# Refining a minibinder against an S-protein homolog

The starting design was a 63-residue minibinder that lay against the strands of an S-protein homolog from Rubroshorea leprosula.

Target sequence: MSSSPKHFVLLILLGLFLTTSDARGLFHPELLHVRMFNYIGPDIELSLHCQSKDDDLGLQKIPYKVSWGFRFHSNPWGTTQFYCNFAWQDQSHWFDIFINKRDYDYDEVEAHPWYLWTIQPAGACKLNYNTNIFDICYPWNPPPA

Starting binder: MLKAISLKEAIKSLSKKKSKQAEEALKALLKLKNEGKKVLIIIREDENGEIHIEVFTDDDDEQ

Predicted structure:
């Protein structure tokens, strides 16, 4: 399975098509990935629920040291944001798992279009492509007022 | 332990091993390299202490 708009193209040509807004790659938004690993603690299931302005990705429950992820296209205005609730036992926390201003770097995503995170009791740590370990750490977002 | 390694490092490491699993993994990685796909390789230790090599491509995470 490739991209969503593919089926339009197949109806126009006898197997070859060249007009177009189908100047691929030139204006294609970058395909980006977020993946989160449950690093809360042994035998502790992590409930996570991620959403954006336009998408609700649903509740996911993952065991310790297991991951879940999603992919998305960045929008051309650079305003894409995903935020998630993370819950386990009696804990519930919010974190912005992707903010274009904080996380997007054009040169980095050309080589490494994955934002990988460990979800830990104190917050979340992102994979650092300069060190190859998860050492870029943030605390949970403050609770709402 | 959870860390990333480069495709080049993974291929080099697997080329030194003489197991069937290593040969199959090497073939898969070389195919991805030849196709020009963007690849991320993660080494993860599971709850039992076993080491897993996980490979991600652009096609992952589709619903």
């Amino acid at each position: 399975m490739s991209s969503s708009p593919k089926h339009f193209v197949l109806l126009i040509l006898l197997g070859l098509f060249l007009t177009t807004s189908d100047a691929r790659g030139l204006f294609h938004p970058e395909l980006l990935h977020v993946r989160m690993f449950n690093y809360i603690g042994p035998d502790i299931e992590l409930s996570l629920h991620c959403q954006s302005k336009d998408d609700d990705l649903g509740l996911q429950k993952i065991p310790y040291k297991v991951s879940w992820g999603f992919r998305f296209h960045s929008n051309p205005w650079g305003t894409t944001q995903f935020y998630c609730n993370f819950a386990w036992q009696d804990q519930s926390h919010w974190f912005d798992i992707f903010i274009n201003k904080r996380d997007y770097d054009y040169d980095e995503v050309e080589a490494h279009p994955w934002y990988l995170w460990t979800i830990q009791p104190a917050g979340a740590c992102k994979l650092n492509y300069n060190t190859n370990i998860f050492d870029i750490c943030y605390p949970w977002n403050p609770p709402p007022a | 332990m959870l860390k990333a390694i480069s495709l080049k490092e993974a291929i080099k490491s697997l080329s030194k091993k003489k197991s069937k699993q290593a040969e199959e993994a090497l073939k898969a990685l070389l195919k991805l390299k030849n196709e020009g796909k963007k690849v991320l390789i993660i080494i993860r230790e599971d709850e039992n202490g076993e080491i897993h090599i996980e490979v991600f491509t652009d096609d992952d995470d589709e619903q």

Target residues are identified as such below; all others belong to the binder. On the first strand, Leu2 packed against target Phe37, Tyr39 and Phe134, while Ala4 made a backbone hydrogen bond with target Asn132. Leu40 and Ile42 on the second strand met target Leu116, and Phe56 on the third rested on target Arg35 and Trp114. An acidic tail ran past target His33 and Arg71.

All structures and effects described here were predicted by computer, and none was measured. Each variant was built from and compared with the reference, meaning the best design up to that point.

## Leu40Tyr, Arg44Glu and Asp60Ser

This variant scored far below the starting design. No reliable binding pose emerged, leaving its contacts unknown. Tyrosine may have been too bulky where Leu40 met target Trp114 and Leu116. Glutamate also reversed the charge at position 44, which had touched target Phe37 and Lys65.

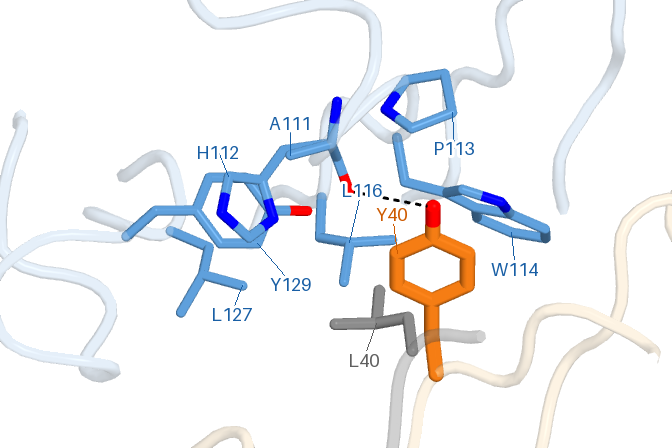
Leu40Tyr near target Trp114 and Leu116, with the old side chain gray, the new one orange and target residues blue. These views use one predicted model apiece and draw its polar contacts as dashes; only those that persist from model to model count as bonds in the text.

## Leu2His, Leu40Phe and Thr57Ile

The predicted effect was strongly negative, and the binder could not be placed with confidence. Thr57 had only grazed the target, so the other replacements were likelier causes. Histidine brought polarity to a position surrounded by target aromatics, and phenylalanine again put a rigid ring at position 40.

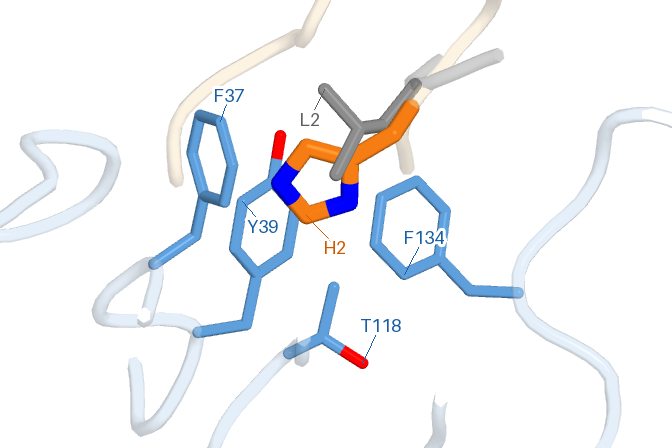
Leu2His, overlaid on the reference pose, beside target Phe37, Tyr39 and Phe134.

## Glu54Ile, Phe56Tyr and Glu62Arg

This combination scored about level with the reference and was not kept. Tyr56 preserved the packing on target Arg35 and Trp114, suggesting room for a hydroxyl on the ring. Ile54 found no lasting contact, and Arg62 still touched target Arg71 despite their like charges. Arg44 and Asp59 lost contacts without an evident net cost.

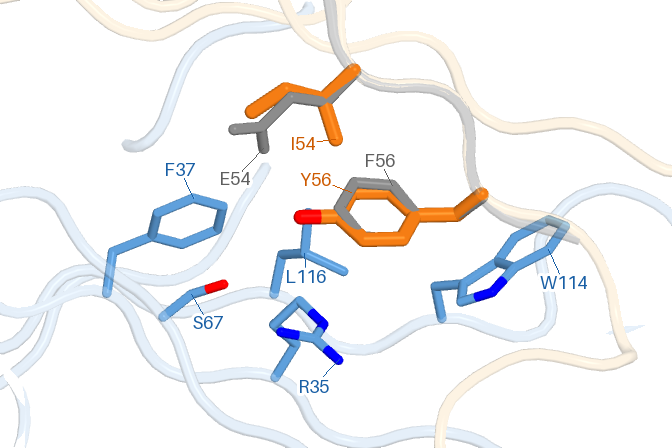
Phe56Tyr and Glu54Ile near target Arg35, Phe37 and Trp114.

## Leu2Glu, Ala4Phe, Val39Leu and Asp59Trp

These replacements were expected to reduce affinity sharply, and they gave no dependable pose. Burying glutamate among the target aromatics around position 2 would be costly. Phenylalanine may also have crowded the spot where Ala4 lay close to target Leu127 and Asn132.

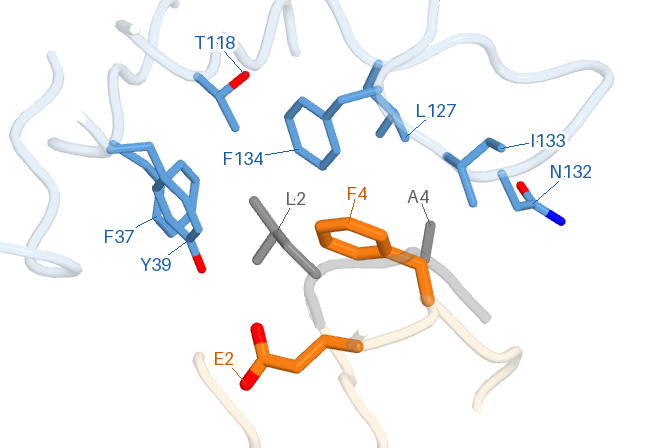
Leu2Glu and Ala4Phe, overlaid on the reference pose, near target Phe37, Leu127, Asn132 and Phe134.

## Val39Trp, Ile42Trp, Asp46Trp and Glu62Asp

A much weaker binder was predicted, with no trustworthy placement. Three tryptophans added considerable bulk in and around the second strand, including where Ile42 had packed on target Leu116. Any separate effect of shortening Glu62, next to target Arg71, was hidden.

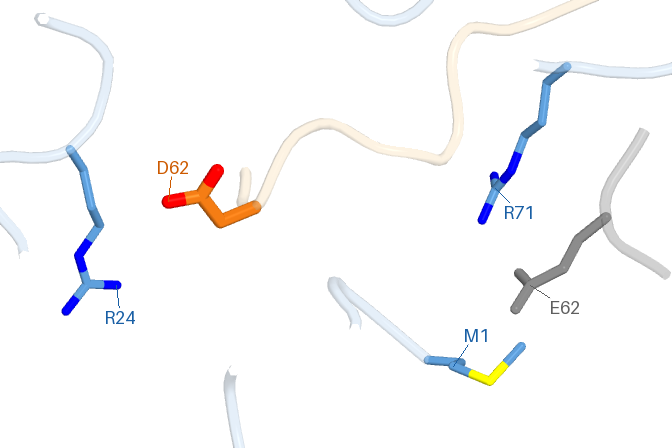
Glu62Asp, overlaid on the reference pose, with target Arg24 and Arg71.

## Ala4His, Asp58Phe and Asp61Glu

The variant fell far below the reference, and its pose was uncertain. It enlarged Ala4 at the strand contact and altered two tail residues. Asp58 had hydrogen-bonded through its backbone to target His33 and Arg71, while Asp61 had formed a salt bridge with target Arg35. Any of these changes could have contributed.

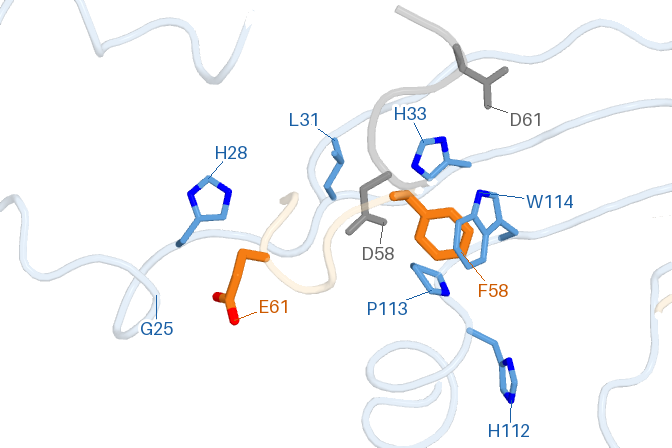
Asp61Glu and Asp58Phe, overlaid on the reference pose, near target Leu31, His33 and Trp114.

## Leu2Ile, Arg44Gln and Asp61Asn

This set was expected to enhance affinity, and it became the reference. In a shifted pose, Ile2 kept the aromatic contacts and also reached target Thr118. Gln44 retained the hydrogen bond to the backbone of target Lys65 and added one to target Tyr39, while Leu40 gained packing on target Tyr129.

Asn61 gave up the salt bridge and most other contacts, and Asp58 lost its bond to target Arg71. A better fit along the strands may have outweighed those losses in the tail.

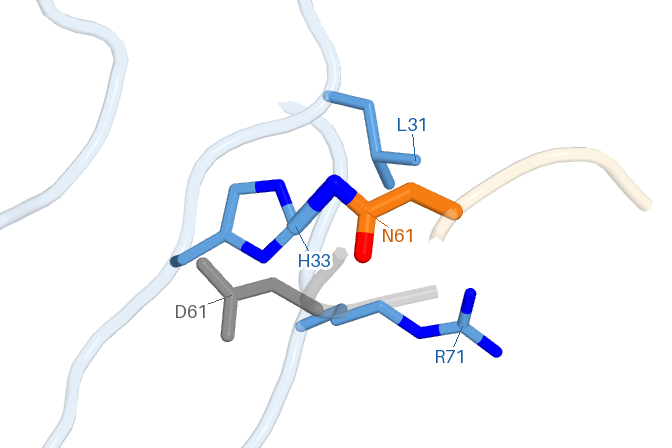
Asp61Asn near target Leu31, His33 and Arg71, with the earlier binder overlaid on the new pose.

## Lys3Glu, Ile42Val, Gln44Tyr and Glu47Phe

The predicted effect was large and negative, with no convincing pose. Valine offered less surface to target Leu116, and tyrosine may not have reproduced the hydrogen bonds of Gln44. Removing the charge of Glu47 near target Asp43 looked chemically helpful, but any benefit went unseen.

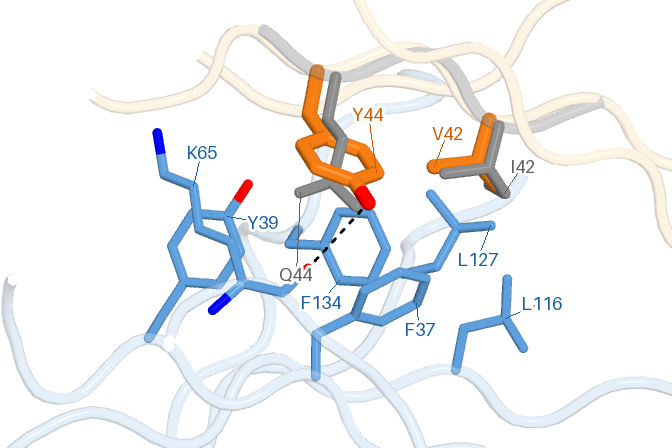
Gln44Tyr and Ile42Val near target Tyr39, Lys65 and Leu116.

## Met1Phe, Leu40Arg, Ile42Trp and Gln63Tyr

This variant scored far lower than the reference and lacked a reliable pose. The two terminal residues had made little contact, which pointed to the second strand. Arginine put a charge against target Trp114, Leu116, Leu127 and Tyr129, and tryptophan again enlarged neighboring position 42.

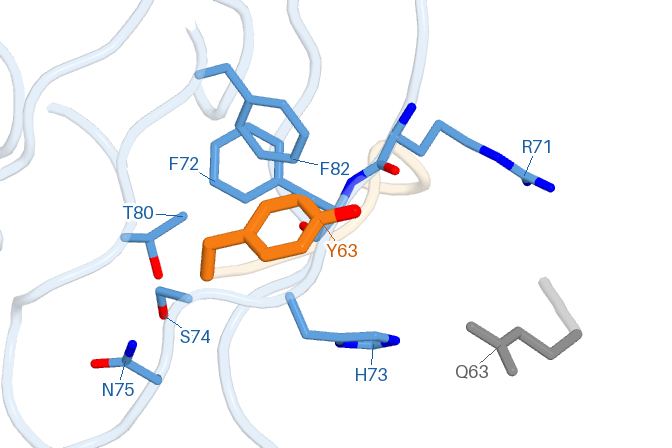
Gln63Tyr, overlaid on the reference pose, near target Arg71, Phe72 and His73.

## Ala4Gly, Lys38Ala and Leu40Val

These smaller side chains were expected to reduce affinity greatly. The pose shifted, and Phe56 gained target Phe37, but other packing thinned. Gly4 kept only its backbone bond to target Asn132. Val40 no longer reached target Leu127 or Tyr129, and Ala38 lost touch with target Glu110 and Trp114. The interface was probably left underfilled.

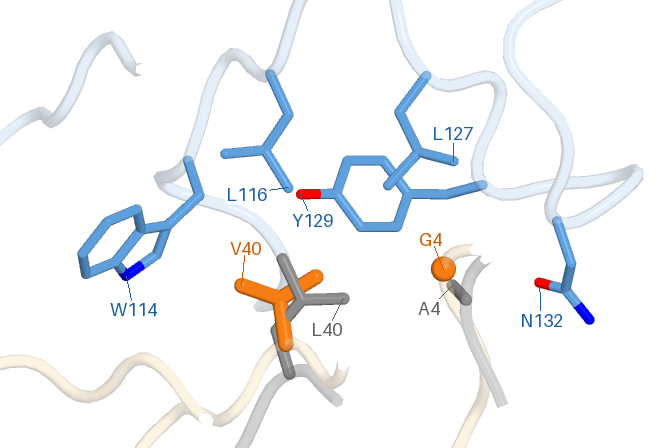
Leu40Val and Ala4Gly near target Trp114, Leu127, Tyr129 and Asn132.

## Gln44Ala, Glu45Ile and Phe56Ile

A far weaker binder was expected, and no pose was convincing. Alanine could not supply the side-chain hydrogen bonds of Gln44, and isoleucine lacked the flat face that Phe56 had presented to target Arg35 and Trp114. Glu45 had bonded to target Lys65 through its backbone, so the effect of replacing it was less clear.

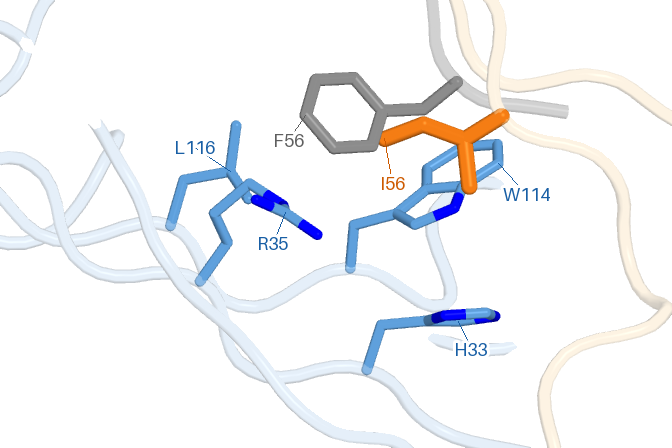
Phe56Ile, overlaid on the reference pose, near target Arg35 and Trp114.

## Ala4Asn, Lys38Leu, Glu47Arg and Asp58Glu

The variant scored below the reference. Asn4 added a hydrogen bond to target Asn132, and Arg47 formed a salt bridge with target Asp43, though it left target Tyr64. Glu58 stayed marginal. As the pose moved, Phe56 gained target Phe37, but Leu38 lost contact and Leu40 parted from target Leu127. The new polar bonds apparently did not repay the lost packing.

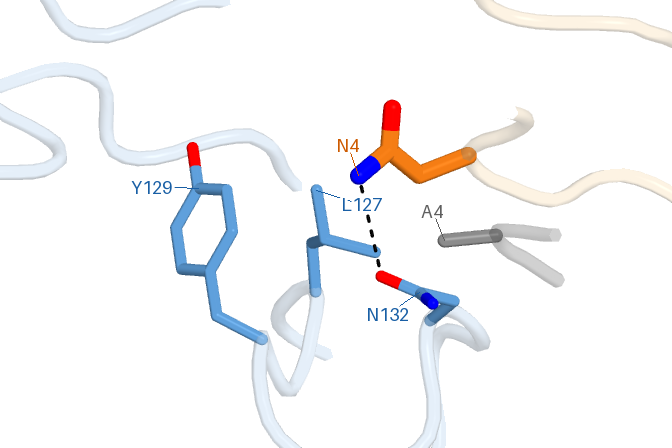
Ala4Asn beside target Leu127, Tyr129 and Asn132.

## Val39Pro, Leu40Met, His52Lys and Glu62Asp

The predicted effect was positive, and this variant became the reference. Flexible, nonpolar Met40 kept all the partners of leucine, while Pro39 and Lys52 made no lasting contact. Asp62 formed a salt bridge with target Arg35, packed on target Trp68 and hydrogen-bonded to the backbone of target Gly69.

The pose shifted, bringing Ile42 onto target Phe134, Phe56 onto target Phe37 and Asp58 onto target Leu31, although Lys38 lost its bond to target Glu110. Glu62Asp had earlier scored poorly alongside three tryptophans, a reminder that a group's outcome need not describe each member.

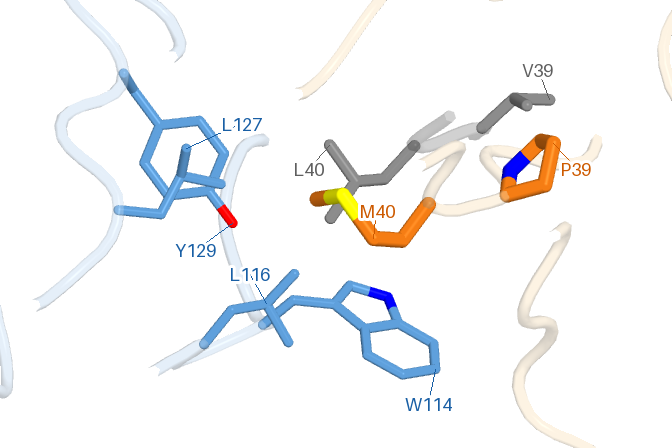
Leu40Met and Val39Pro near target Trp114, Leu116, Leu127 and Tyr129.

## Ile2Gln, Glu54Asn, Asp58Ala and Asp60Gln

This combination scored far below the reference, with no dependable placement. Positions 54 and 60 had been peripheral. More plausibly, polar glutamine suited the target aromatics around position 2 poorly, or alanine could not replace Asp58, which had packed on target Leu31 and hydrogen-bonded to target His33.

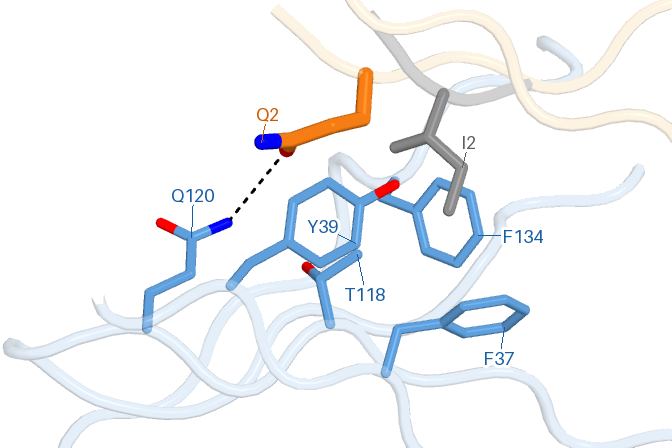
Ile2Gln among target Phe37, Tyr39, Thr118 and Phe134.

## Ala4Gly, Ile42Gln and Phe56Met

Affinity was expected to drop steeply, and the pose was unresolved. All three replacements altered packing residues. Glycine removed a methyl group beside target Leu127, glutamine brought an amide to target Phe37, Leu116 and Phe134, and methionine took away the ring against target Trp114.

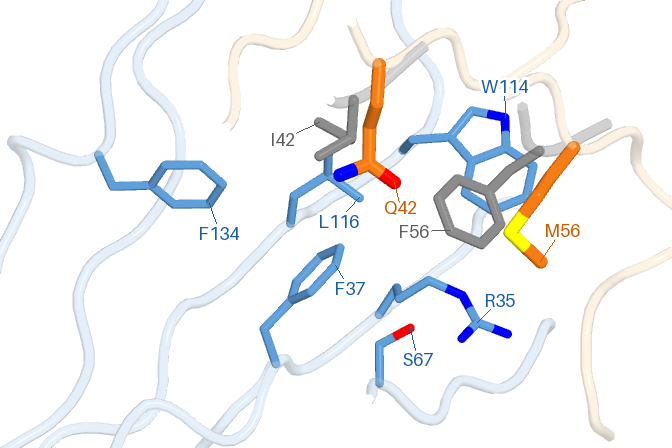
Phe56Met and Ile42Gln near target Phe37, Trp114, Leu116 and Phe134.

## Ile2His, Glu45Tyr and Asp58Met

The predicted effect was heavily negative, again without a credible pose. As before, a variant with histidine at position 2 fared badly. Methionine also lacked the carboxylate that Asp58 had offered target His33, and tyrosine added bulk beside target Lys65.

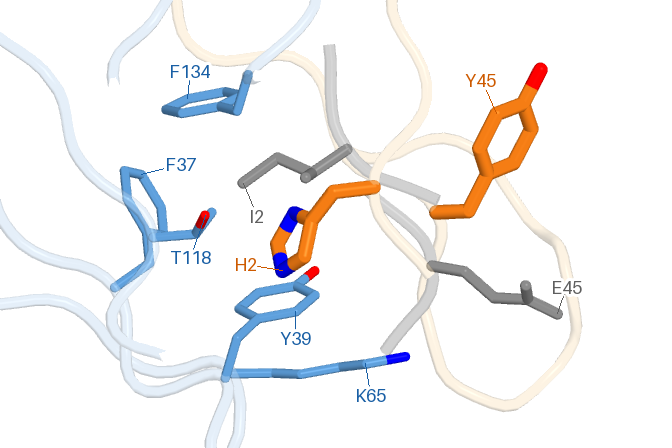
Ile2His and Glu45Tyr, overlaid on the reference pose, near target Phe37, Tyr39 and Lys65.

## Ile2Val, Glu54Ser and Phe56Leu

This variant was expected to be a much weaker binder. Val2 lost target Phe37 and Thr118, Leu56 also lost target Phe37, and Ser54 made no lasting contact. Met40 and Ile42 shed packing too, which new contacts from Lys3, Ile5 and Lys38 did not offset. Nonpolar character alone seemed insufficient without enough reach.

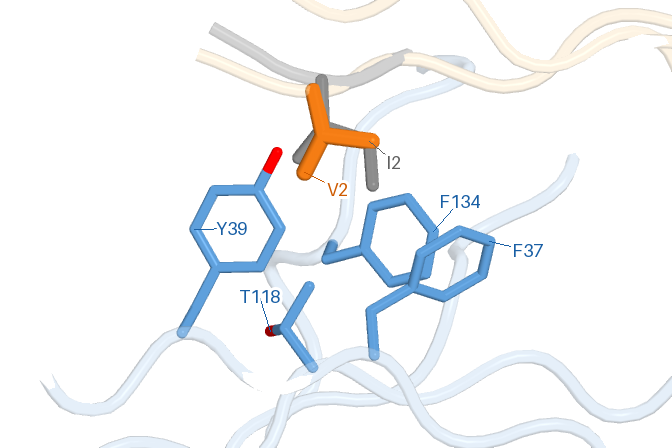
Ile2Val beside target Phe37, Tyr39, Thr118 and Phe134.

## Ala25Arg, Lys31Arg and Asp60Thr

The variant scored above the reference and replaced it. Both arginines sat on the second helix without steady target contact, Thr60 only brushed target Arg35 and Arg71, and Gln63 lost its packing on target Phe70. The contacts did not explain the gain.

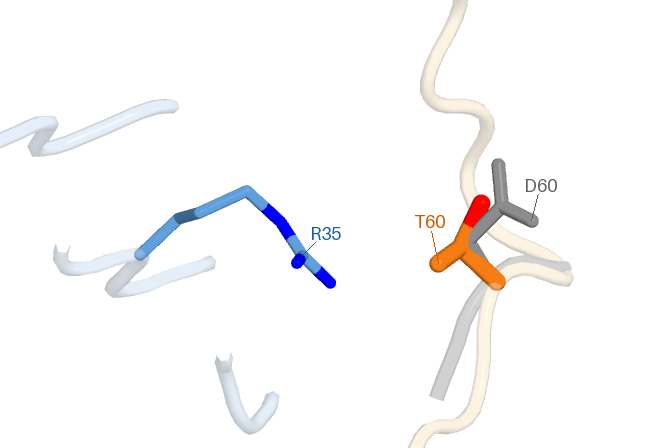
Asp60Thr near target Arg35.

## The resulting design

That last reference was the best overall, scoring far above the starting design with a confidently modelled interface. It carried Leu2Ile, Ala25Arg, Lys31Arg, Val39Pro, Leu40Met, Arg44Gln, His52Lys, Asp60Thr, Asp61Asn and Glu62Asp.

Final binder: MIKAISLKEAIKSLSKKKSKQAEERLKALLRLKNEGKKPMIIIQEDENGEIKIEVFTDDTNDQ

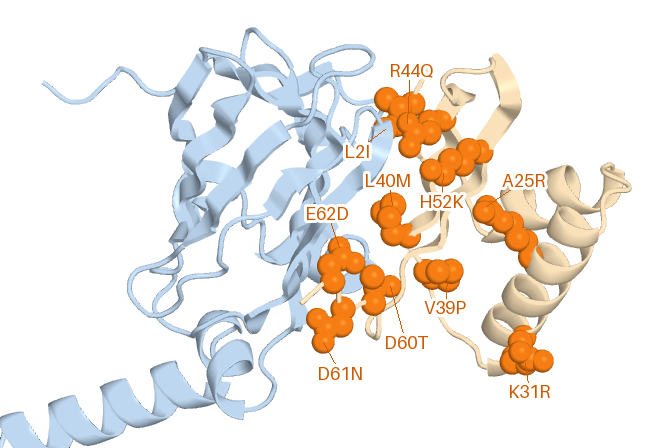
The final complex, with the target pale blue, the binder pale orange and side chains differing from the start as orange spheres.

## What this target wants from a binder

Because replacements always came in groups, preferences at single positions are inferences. The predictions favored closely fitted nonpolar side chains at the center of the interface. These were isoleucine at position 2 against target Phe37, Tyr39 and Phe134, methionine or leucine at 40 against target Trp114 and Leu116, and isoleucine at 42 between those patches. They also favored compact alanine at 4, with its backbone bonded to target Asn132, and an aromatic ring at 56 against target Arg35 and Trp114.

Around this center, the favored design used polar residues. Gln44 hydrogen-bonded to target Tyr39 and Lys65, Asp58 to target His33, and Asp62 paired with target Arg35.

The predictions argued against polar or charged residues at 2, 40 and 42, large rings at 4, 40 and 42, and losing the ring at 56. Trimming 2, 40 or 42 to valine also accompanied large losses. Extra hydrogen bonds and salt bridges looked worthwhile only where the central packing stayed intact.